Reshaping a nanobody against the UPF0235 protein KC474_07105

The starting design is a nanobody that lays its CDR3 loop along an edge strand of the target, the UPF0235 protein KC474_07105 from unclassified Cyanobacteriota. All structures and binding effects here are model predictions, not experimental findings.

Target: MIVVRSYKTGALLPVKVVPNSSQSCIDVPEAGDTALRVRVQAVPDKGQANTAVCRLLASVLAVPKQSVVVHRGQTSRQKQIWVSTLTPAQVLEALHAAIGGEGRLVLG

Starting nanobody: QVQLQESGGGLVQAGGSLRLSCATSTHTLSRYVMAWFRQAPGKEREFVAVLGASSGNTDYANSVKNRFTISRDNAKNTVYLQMNSLKPEDTAVYYCAAMLTSGVLISLDDFDNWGQGTQVTVSS

Predicted structure:
């Protein structure tokens, strides 16, 4: 169970970072997961991995880079990410679209 | 549409323990995400603990971690909050809440069934 909760103007998203990966991506959540697994190519240097995680999540959530910050766990692979511009429902909607989205229909 | 009724609140000395119960009207409690929230006077309602539906996974507010335990008894259709090492700042009305979901990703803002609350008062 991955719990997204309201915080100030936005939402907190629990994340587990996998640095030094061959690709930057978000894993499909599995039963029993308590955090969203985010893989980044950046080395495990805390500053580089944090920047890469926030940039990837901003892209996936379609929000400005500055609206996605590490709220807690700056030095840990287990992080709380604050998305200042989206509600928890909006975060869930965007994540569901991205995770199932290899077949996502673009209407347009 | 599930009805929830809390009980077990009361006055307890700091360092003491208390167990809250939430009786539910459902015969399929394992299909609900269940939670406890609390509201102290003059403050906003805050998250305390959550228990996943069939997965049984739990999560807690940092202020109660390692002191409080959420659990359920599906045979009795009842959810519990065991509160140990109580502090004066735990004084609040405690609410049981429920939502019907089977997803791995959940929002704490989506609870749509609430109990009436039970008062917990922790004296110093």
């Amino acid at each position: 169970m991955i719990v997204v909760r309201s915080y100030k103007t936005g939402a907190l998203l629990p994340v587990k970072v996998v640095p030094n990966s061959s690709q930057s991506c978000i894993d499909v959540p599995e039963a029993g997961d308590t955090a969203l697994r985010v893989r980044v190519q950046a080395v495990p240097d805390k500053g580089q991995a944090n920047t890469a995680v926030c940039r990837l999540l901003a892209s996936v959530l379609a929000v400005p880079k500055q609206s996605v910050v590490v709220h807690r766990g700056q030095t840990s692979r287990q992080k709380q990410i604050w998305v200042s511009t989206l509600t928890p429902a909006q975060v869930l909607e965007a994540l569901h679209a991205a995770i199932g989205g290899e077949g996502r229909l673009v209407l347009g | 549409q599930v009805q929830l009724q809390e009980s077990g609140g009361g006055l307890v000395q700091a360092g003491g323990s208390l167990r809250l119960s939430c009786a539910t009207s459902t015969h399929t409690l394992s299909r609900y995400v269940m939670a406890w929230f609390r509201q102290a006077p003059g403050k906003e309602r805050e998250f305390v603990a959550v228990l996943g539906a069939s997965s049984g996974n739990t999560d807690y507010a940092n202020s109660v971690k390692n002191r409080f335990t959420i659990s359920r008894d599906n045979a009795k259709n009842t959810v519990y909050l065991q509160m140990n090492s109580l502090k004066p700042e735990d004084t609040a009305v405690y609410y049981c809440a429920a939502m019907l979901t089977s997803g791995v990703l959940i929002s704490l803002d989506d609870f749509d069934n609430w109990g009436q609350g039970t008062q917990v008062t922790v004296s110093s």

Numbering is sequential along each chain, not by an antibody scheme. The binder's Val104, Ile106 and Leu108 form backbone hydrogen bonds with target Ile2 and Val4, while its Leu105 touches target Ile2 and Leu95. In CDR2, Val50 rests on target Met1 and Asp59 forms a salt bridge with target Arg5. Framework Phe47 also meets that arginine, and Asn62 hydrogen-bonds to target Arg72.

Each step swaps binder residues in the parent sequence, the best design so far, and is compared with it.

Q: Binder Gly52 and Asn57 graze target Met1, and Ile106 pairs with the strand, covering Met1 and Val3. Does Gly52Trp + Asn57Phe + Ile106Trp leave predicted binding intact?

A: No, it severely impairs it, and no reliable pose emerges. Three aromatic rings may overcrowd the target's N-terminus.

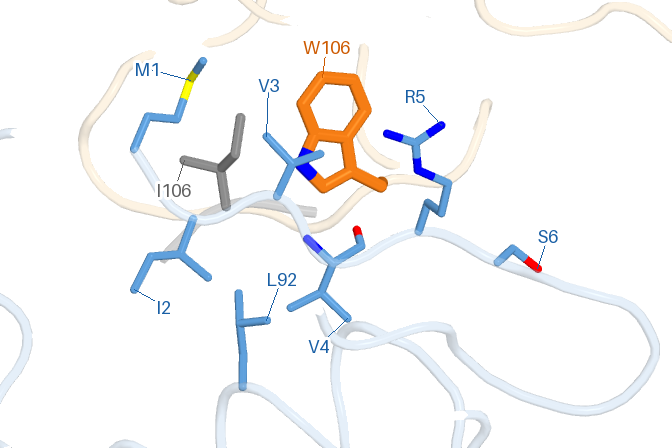
Ile106Trp, overlaid on the parent's pose, near target Met1 to Ser6, with old side chains gray, new ones orange and target residues blue. These views use one predicted model apiece and draw its polar contacts as dashes; the text follows the consensus of the predictions, so the two can differ.

Q: Gly52 only brushes target Met1. Does predicted binding go down after Gly52Asn alone?

A: No, it goes up, and this becomes the parent sequence. Asn52 still hardly reaches Met1, but Asp59 now touches target Val3, and Ser107 meets target Pro88 and Leu92. The benefit may be indirect, perhaps from steadying CDR2 by replacing a flexible glycine.

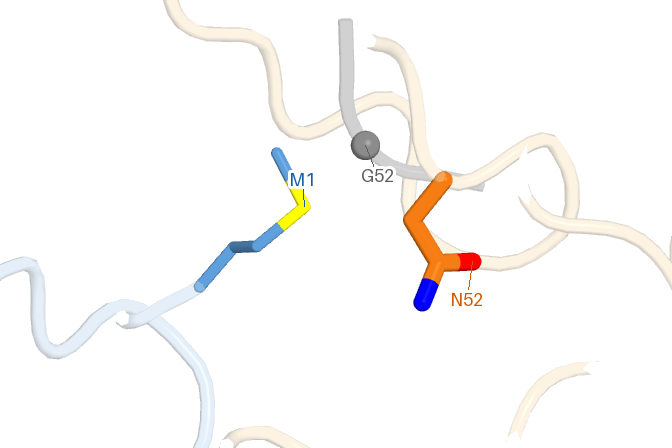
Gly52Asn beside target Met1.

Q: Val50 rests on target Met1. True or false: Val50Phe changes predicted binding very little.

A: False; it deteriorates sharply, leaving no dependable pose. A rigid ring probably cannot fit where the compact valine meets the methionine.

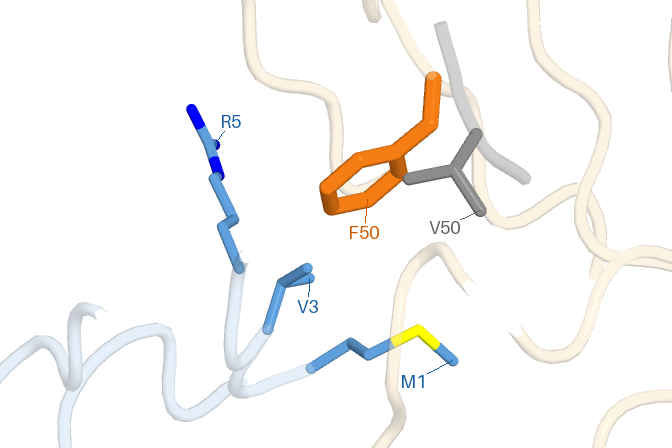
Val50Phe with target Met1, Val3 and Arg5.

Q: Leu108 bonds to the target's Val4 backbone and lies against Val3 and Arg5, while Asp110 skims target Ala89 and Leu92. Does Leu108Phe + Asp110Lys tend to improve or spoil predicted binding?

A: It spoils it badly, and the complex becomes uncertain. Either bulk against the strand or the reversed charge could be responsible.

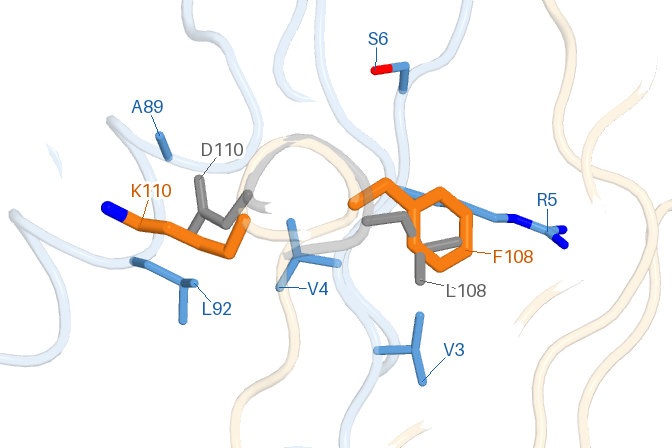
Leu108Phe + Asp110Lys near target Val3 to Ser6, Ala89 and Leu92.

Q: Leu105 now touches target Ile2, Pro29, Leu95 and His96; Ile106 covers Met1 and Val3; Asp110 skims Ala89 and Leu92. Is Leu105Ile + Ile106Val + Asp110Asn predicted to be a better binder?

A: Yes, and all three swaps are kept. Ile105 trades His96 for Leu92, Val106 lets go of Val3 but keeps its backbone bonds, and Asn110 settles on Ala89. Binder Ser107 and Asp109 gain hydrogen bonds to the backbone of target Pro88 and Ala89, respectively, though Asp109 loses one to target Ser6. The loop seems to sit closer to the helix, but no single swap can take the credit.

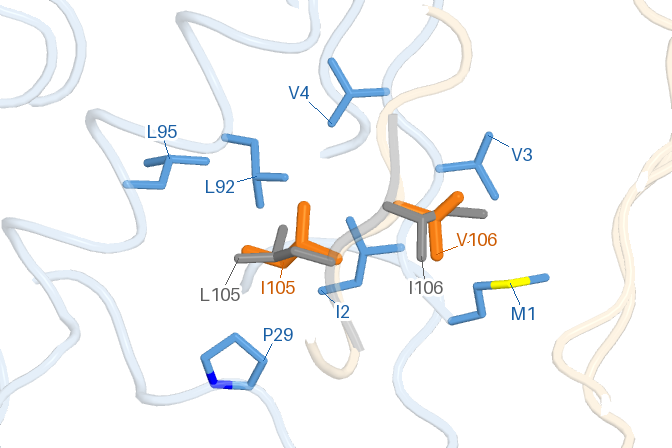
Leu105Ile + Ile106Val among target Met1 to Val4, Pro29, Leu92 and Leu95.

Q: Ser107 nestles against target Pro88 and Leu92, bonding to the proline's backbone. Does Ser107Thr leave predicted binding intact?

A: No, it impairs it. Thr107 touches the same residues without the hydrogen bond, and Asp109 and Asn110 no longer lie against target Ala89. The extra methyl may nudge the loop off the helix.

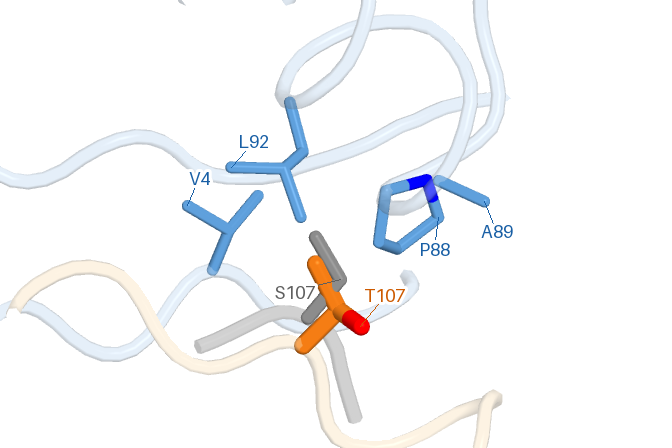
Ser107Thr with target Val4, Pro88, Ala89 and Leu92.

Q: Asn57 leans on target Met1, and Met99 in CDR3 has no lasting target contact. Does predicted binding fall after Asn57Ser + Met99Gln?

A: No, it rises, and both swaps enter the parent sequence. Ser57 hydrogen-bonds to the Met1 backbone, while Gln99 stays clear of the target. Ser107 loses its bond to target Pro88, so that bond appears dispensable. The new CDR2 bond is a plausible benefit, though Gln99 could help indirectly.

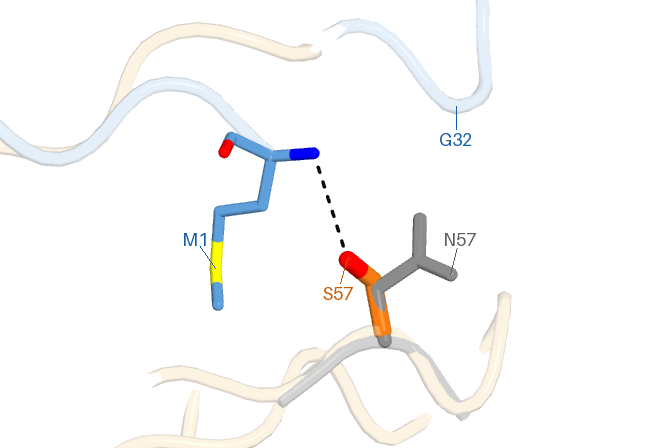
Asn57Ser beside target Met1 and Gly32.

Q: Val50 and Ser57 hold target Met1, and Ser102 grazes target Leu92 and His96. True or false: Val50Met + Ser57Asp + Ser102Thr barely changes predicted binding.

A: False; it deteriorates greatly. Yet Met50 adds target Val3, Asp57 bonds to the backbones of both Met1 and target Gly32, Asn52 closes on Met1, and Thr102 grazes as before. These contacts do not explain the loss, although partly burying a charge might.

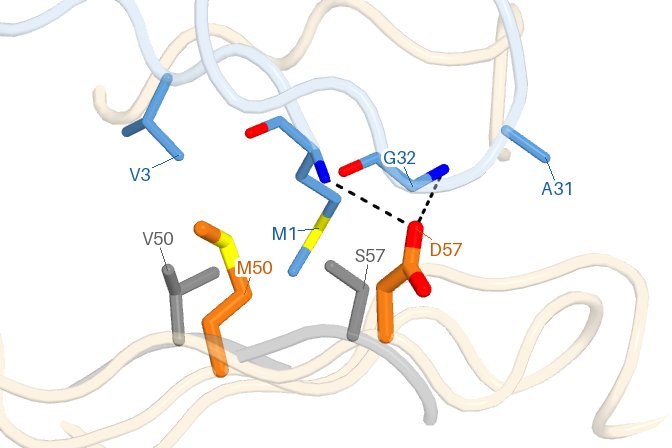
Ser57Asp + Val50Met near target Met1, Val3, Ala31 and Gly32.

Q: With Val50 on target Met1 and Ser102 at the helix's edge, does Val50Trp + Ser102Tyr improve or spoil predicted binding?

A: It spoils it severely, with no trustworthy pose. Since phenylalanine alone was so damaging at position 50, the larger tryptophan is the likelier cause.

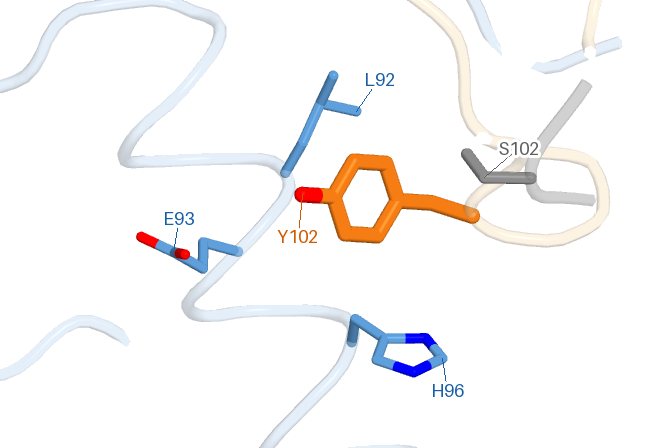
Ser102Tyr near target Leu92, Glu93 and His96.

Q: Leu51 brushes target Met1, Ser57 bonds to it, and Ser107 touches target Pro88 and Leu92. Is Leu51Phe + Ser57Leu + Ser107Glu a better binder in the model?

A: No, it is predicted to be far poorer, and its placement is unclear. Leucine lacks the serine's hydroxyl, and glutamate brings length and charge to a snug, nonpolar spot; any of the three swaps may contribute.

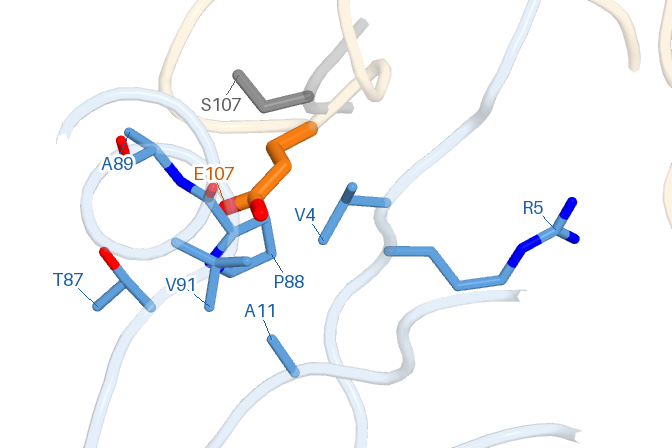
Ser107Glu, overlaid on the parent's pose, near target Val4, Arg5 and Thr87 to Ala89.

Q: Asp59 touches target Val3 and pairs its charge with target Arg5. Does Asp59Gly leave predicted binding intact?

A: No, it impairs it greatly. Gly59 merely grazes target Met1, and a new bond from Ser107 to the target's Ala89 backbone does not compensate. As a lone swap, this is good evidence that the aspartate matters, probably through its salt bridge.

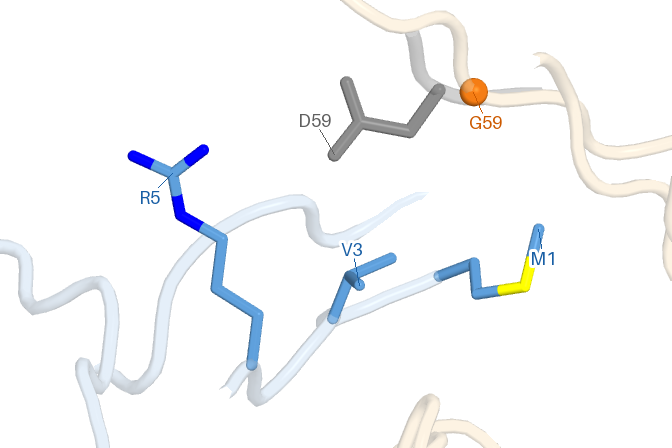
Asp59Gly with target Met1, Val3 and Arg5.

Q: Ile105 sits among target Ile2, Pro29, Leu92 and Leu95, while Asp109 touches target Pro88 and bonds to Ala89. Does predicted binding drop after Ile105Tyr + Asp109Asn?

A: Yes, steeply, and the model finds no convincing pose. Tyrosine may be too large for that hydrophobic hollow, though the lost charge could also count.

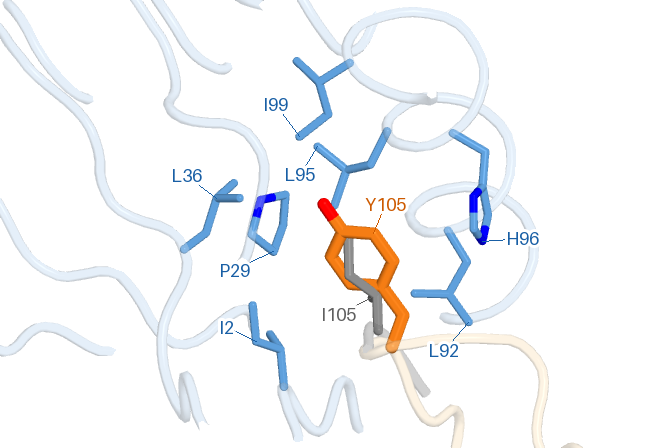
Ile105Tyr among target Ile2, Pro29, Leu92, Leu95 and His96.

Q: Ser57 bonds to target Met1, and Ile105 fills the same hollow. True or false: Ser57Gly + Ile105Tyr has little effect on predicted binding.

A: False; it worsens markedly. Gly57 loses the bond. Tyr105 keeps the old partners and adds target His96, but Val104 leaves target Glu30 and Asp109 shifts from target Ala89 to Ser6. Despite Val106 regaining target Val3, this suggests a loop displaced by the ring.

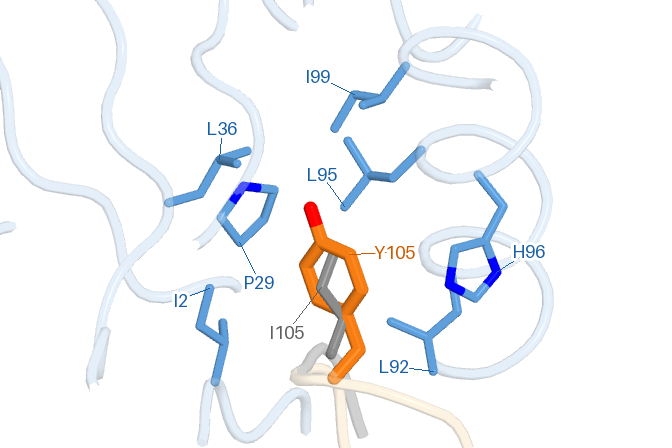
Ile105Tyr near target Ile2, Pro29, Leu36, Leu92 and His96.

Q: Val104 bonds to the target's Ile2 backbone and touches Met1, Pro29 and Glu30; Asp109 holds target Pro88 and Ala89. Does Val104Ser + Asp109Asn help or harm predicted binding?

A: It harms it badly, and no firm pose remains. Serine offers less nonpolar surface, but Asp109Asn has now twice accompanied a lost pose and is equally suspect.

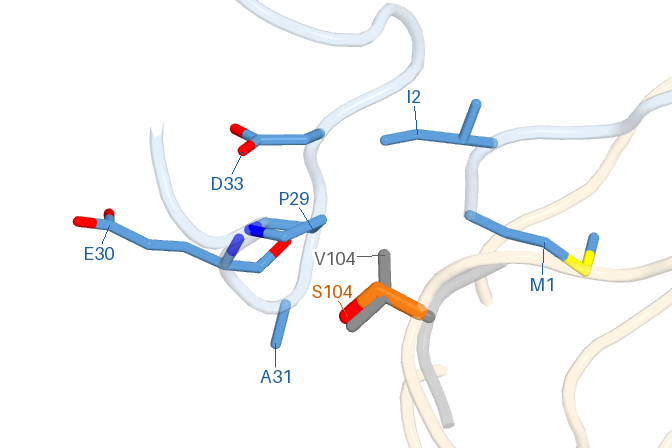
Val104Ser with target Met1, Ile2, Pro29 and Glu30.

Q: Ser57 bonds to target Met1, and Ser107 lies against target Pro88 and Leu92. Is Ser57Asp + Ser107Phe expected to bind better than the parent sequence?

A: No, much worse. Asp57 keeps the Met1 bond and Phe107 adds target Val4, but Ile105 loses target Leu95, and Asp109 gives up Pro88 and its Ala89 bond for target Ser6. The ring may wedge the loop away from the helix, and the aspartate may carry its own cost.

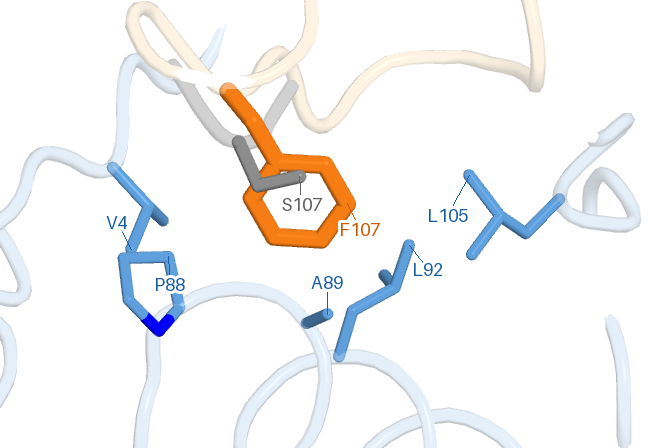
Ser107Phe with the target's Val4, Pro88, Ala89 and Leu92.

Q: Val104 touches target Met1, Ile2, Pro29 and Glu30, and Ser107 touches Pro88 and Leu92. Does Val104Met + Ser107Thr leave predicted binding intact?

A: No, it suffers heavily. Met104 keeps its backbone bond but slides off the Met1 and Ile2 side of the site toward target Ala31. Thr107 keeps its partners, while Asp109 lets go of target Ala89. The threonine alone cost less, so the long methionine probably adds to the damage.

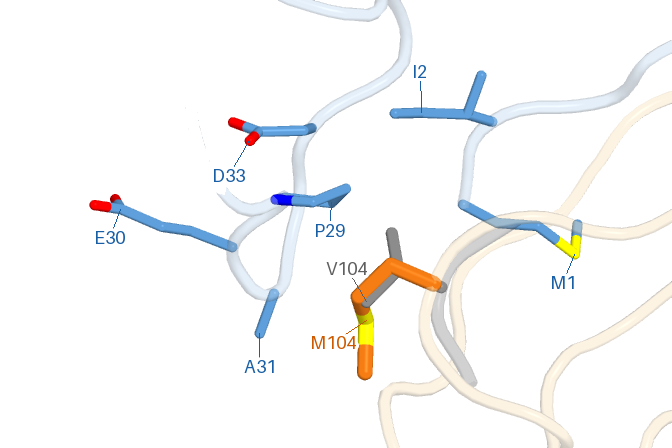
Val104Met with target Met1, Ile2 and Pro29 to Ala31.

Q: Val104 and Leu108 pair with the target strand, and Asp109 meets the helix. Does predicted binding decline after Val104Ile + Leu108Glu + Asp109Leu?

A: Yes, drastically, with no credible pose. Glutamate removes hydrophobic cover from target Val3, and leucine removes a polar group beside the helix, so even the mild isoleucine swap cannot be judged separately.

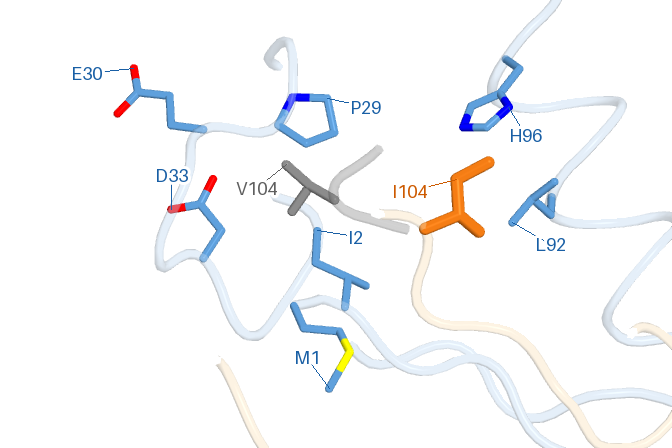
Val104Ile, overlaid on the parent's pose, near target Met1, Ile2, Pro29 and Glu30.

Q: Leu51 skims target Met1, and Ser57 bonds to its backbone. True or false: Leu51Ser + Ser57Ala hardly alters predicted binding.

A: False; it weakens greatly. Ser51 has no lasting target contact, and Ala57 touches Met1 without a hydrogen bond, as Asn52 now does. The missing hydroxyl may matter, or the leucine may have supported CDR2's shape.

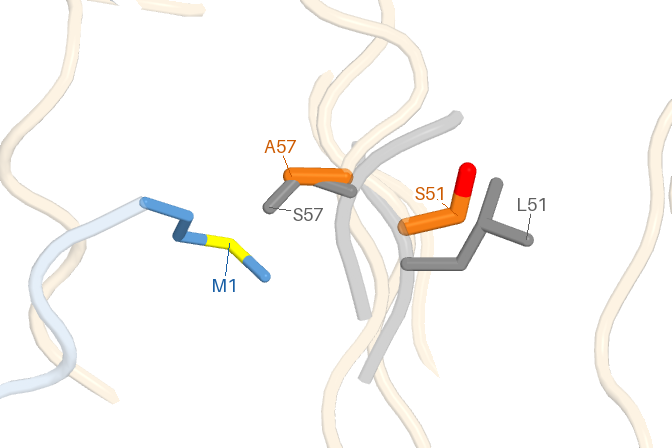
Ser57Ala + Leu51Ser beside target Met1.

The best design overall carries Gly52Asn + Asn57Ser + Met99Gln + Leu105Ile + Ile106Val + Asp110Asn. It is predicted to bind far better than the start, with a confidently modelled interface.

Final nanobody: QVQLQESGGGLVQAGGSLRLSCATSTHTLSRYVMAWFRQAPGKEREFVAVLNASSGSTDYANSVKNRFTISRDNAKNTVYLQMNSLKPEDTAVYYCAAQLTSGVIVSLDNFDNWGQGTQVTVSS

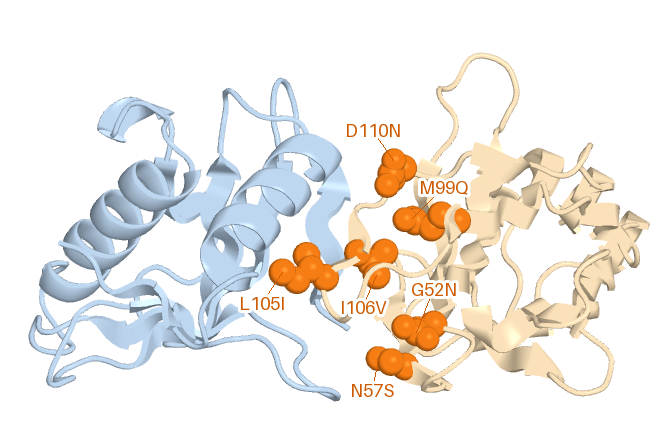
The final complex, with the target pale blue, the binder pale orange and side chains that differ from the start as orange spheres.

The predictions favor a binder that pairs its backbone with target Ile2 and Val4, using aliphatic side chains: valine at binder positions 104 and 106, leucine at 108, and isoleucine at 105, between strand and helix. At the helix they favor a small serine at 107 against target Pro88 and Leu92, with Asp109 bonding to target Ala89. In CDR2 they favor compact Val50 on target Met1, Asn52 nearby, Ser57 bonding to the Met1 backbone, and Asp59 paired with target Arg5, which binder Phe47 also touches.

They argue against removing that salt bridge, enlarging positions 50 or 107, and, less certainly because those swaps came in groups, putting aromatic rings along the paired loop or aspartate at 57. In these models, a close fit of modest side chains serves this target better than extra bulk or extra contacts.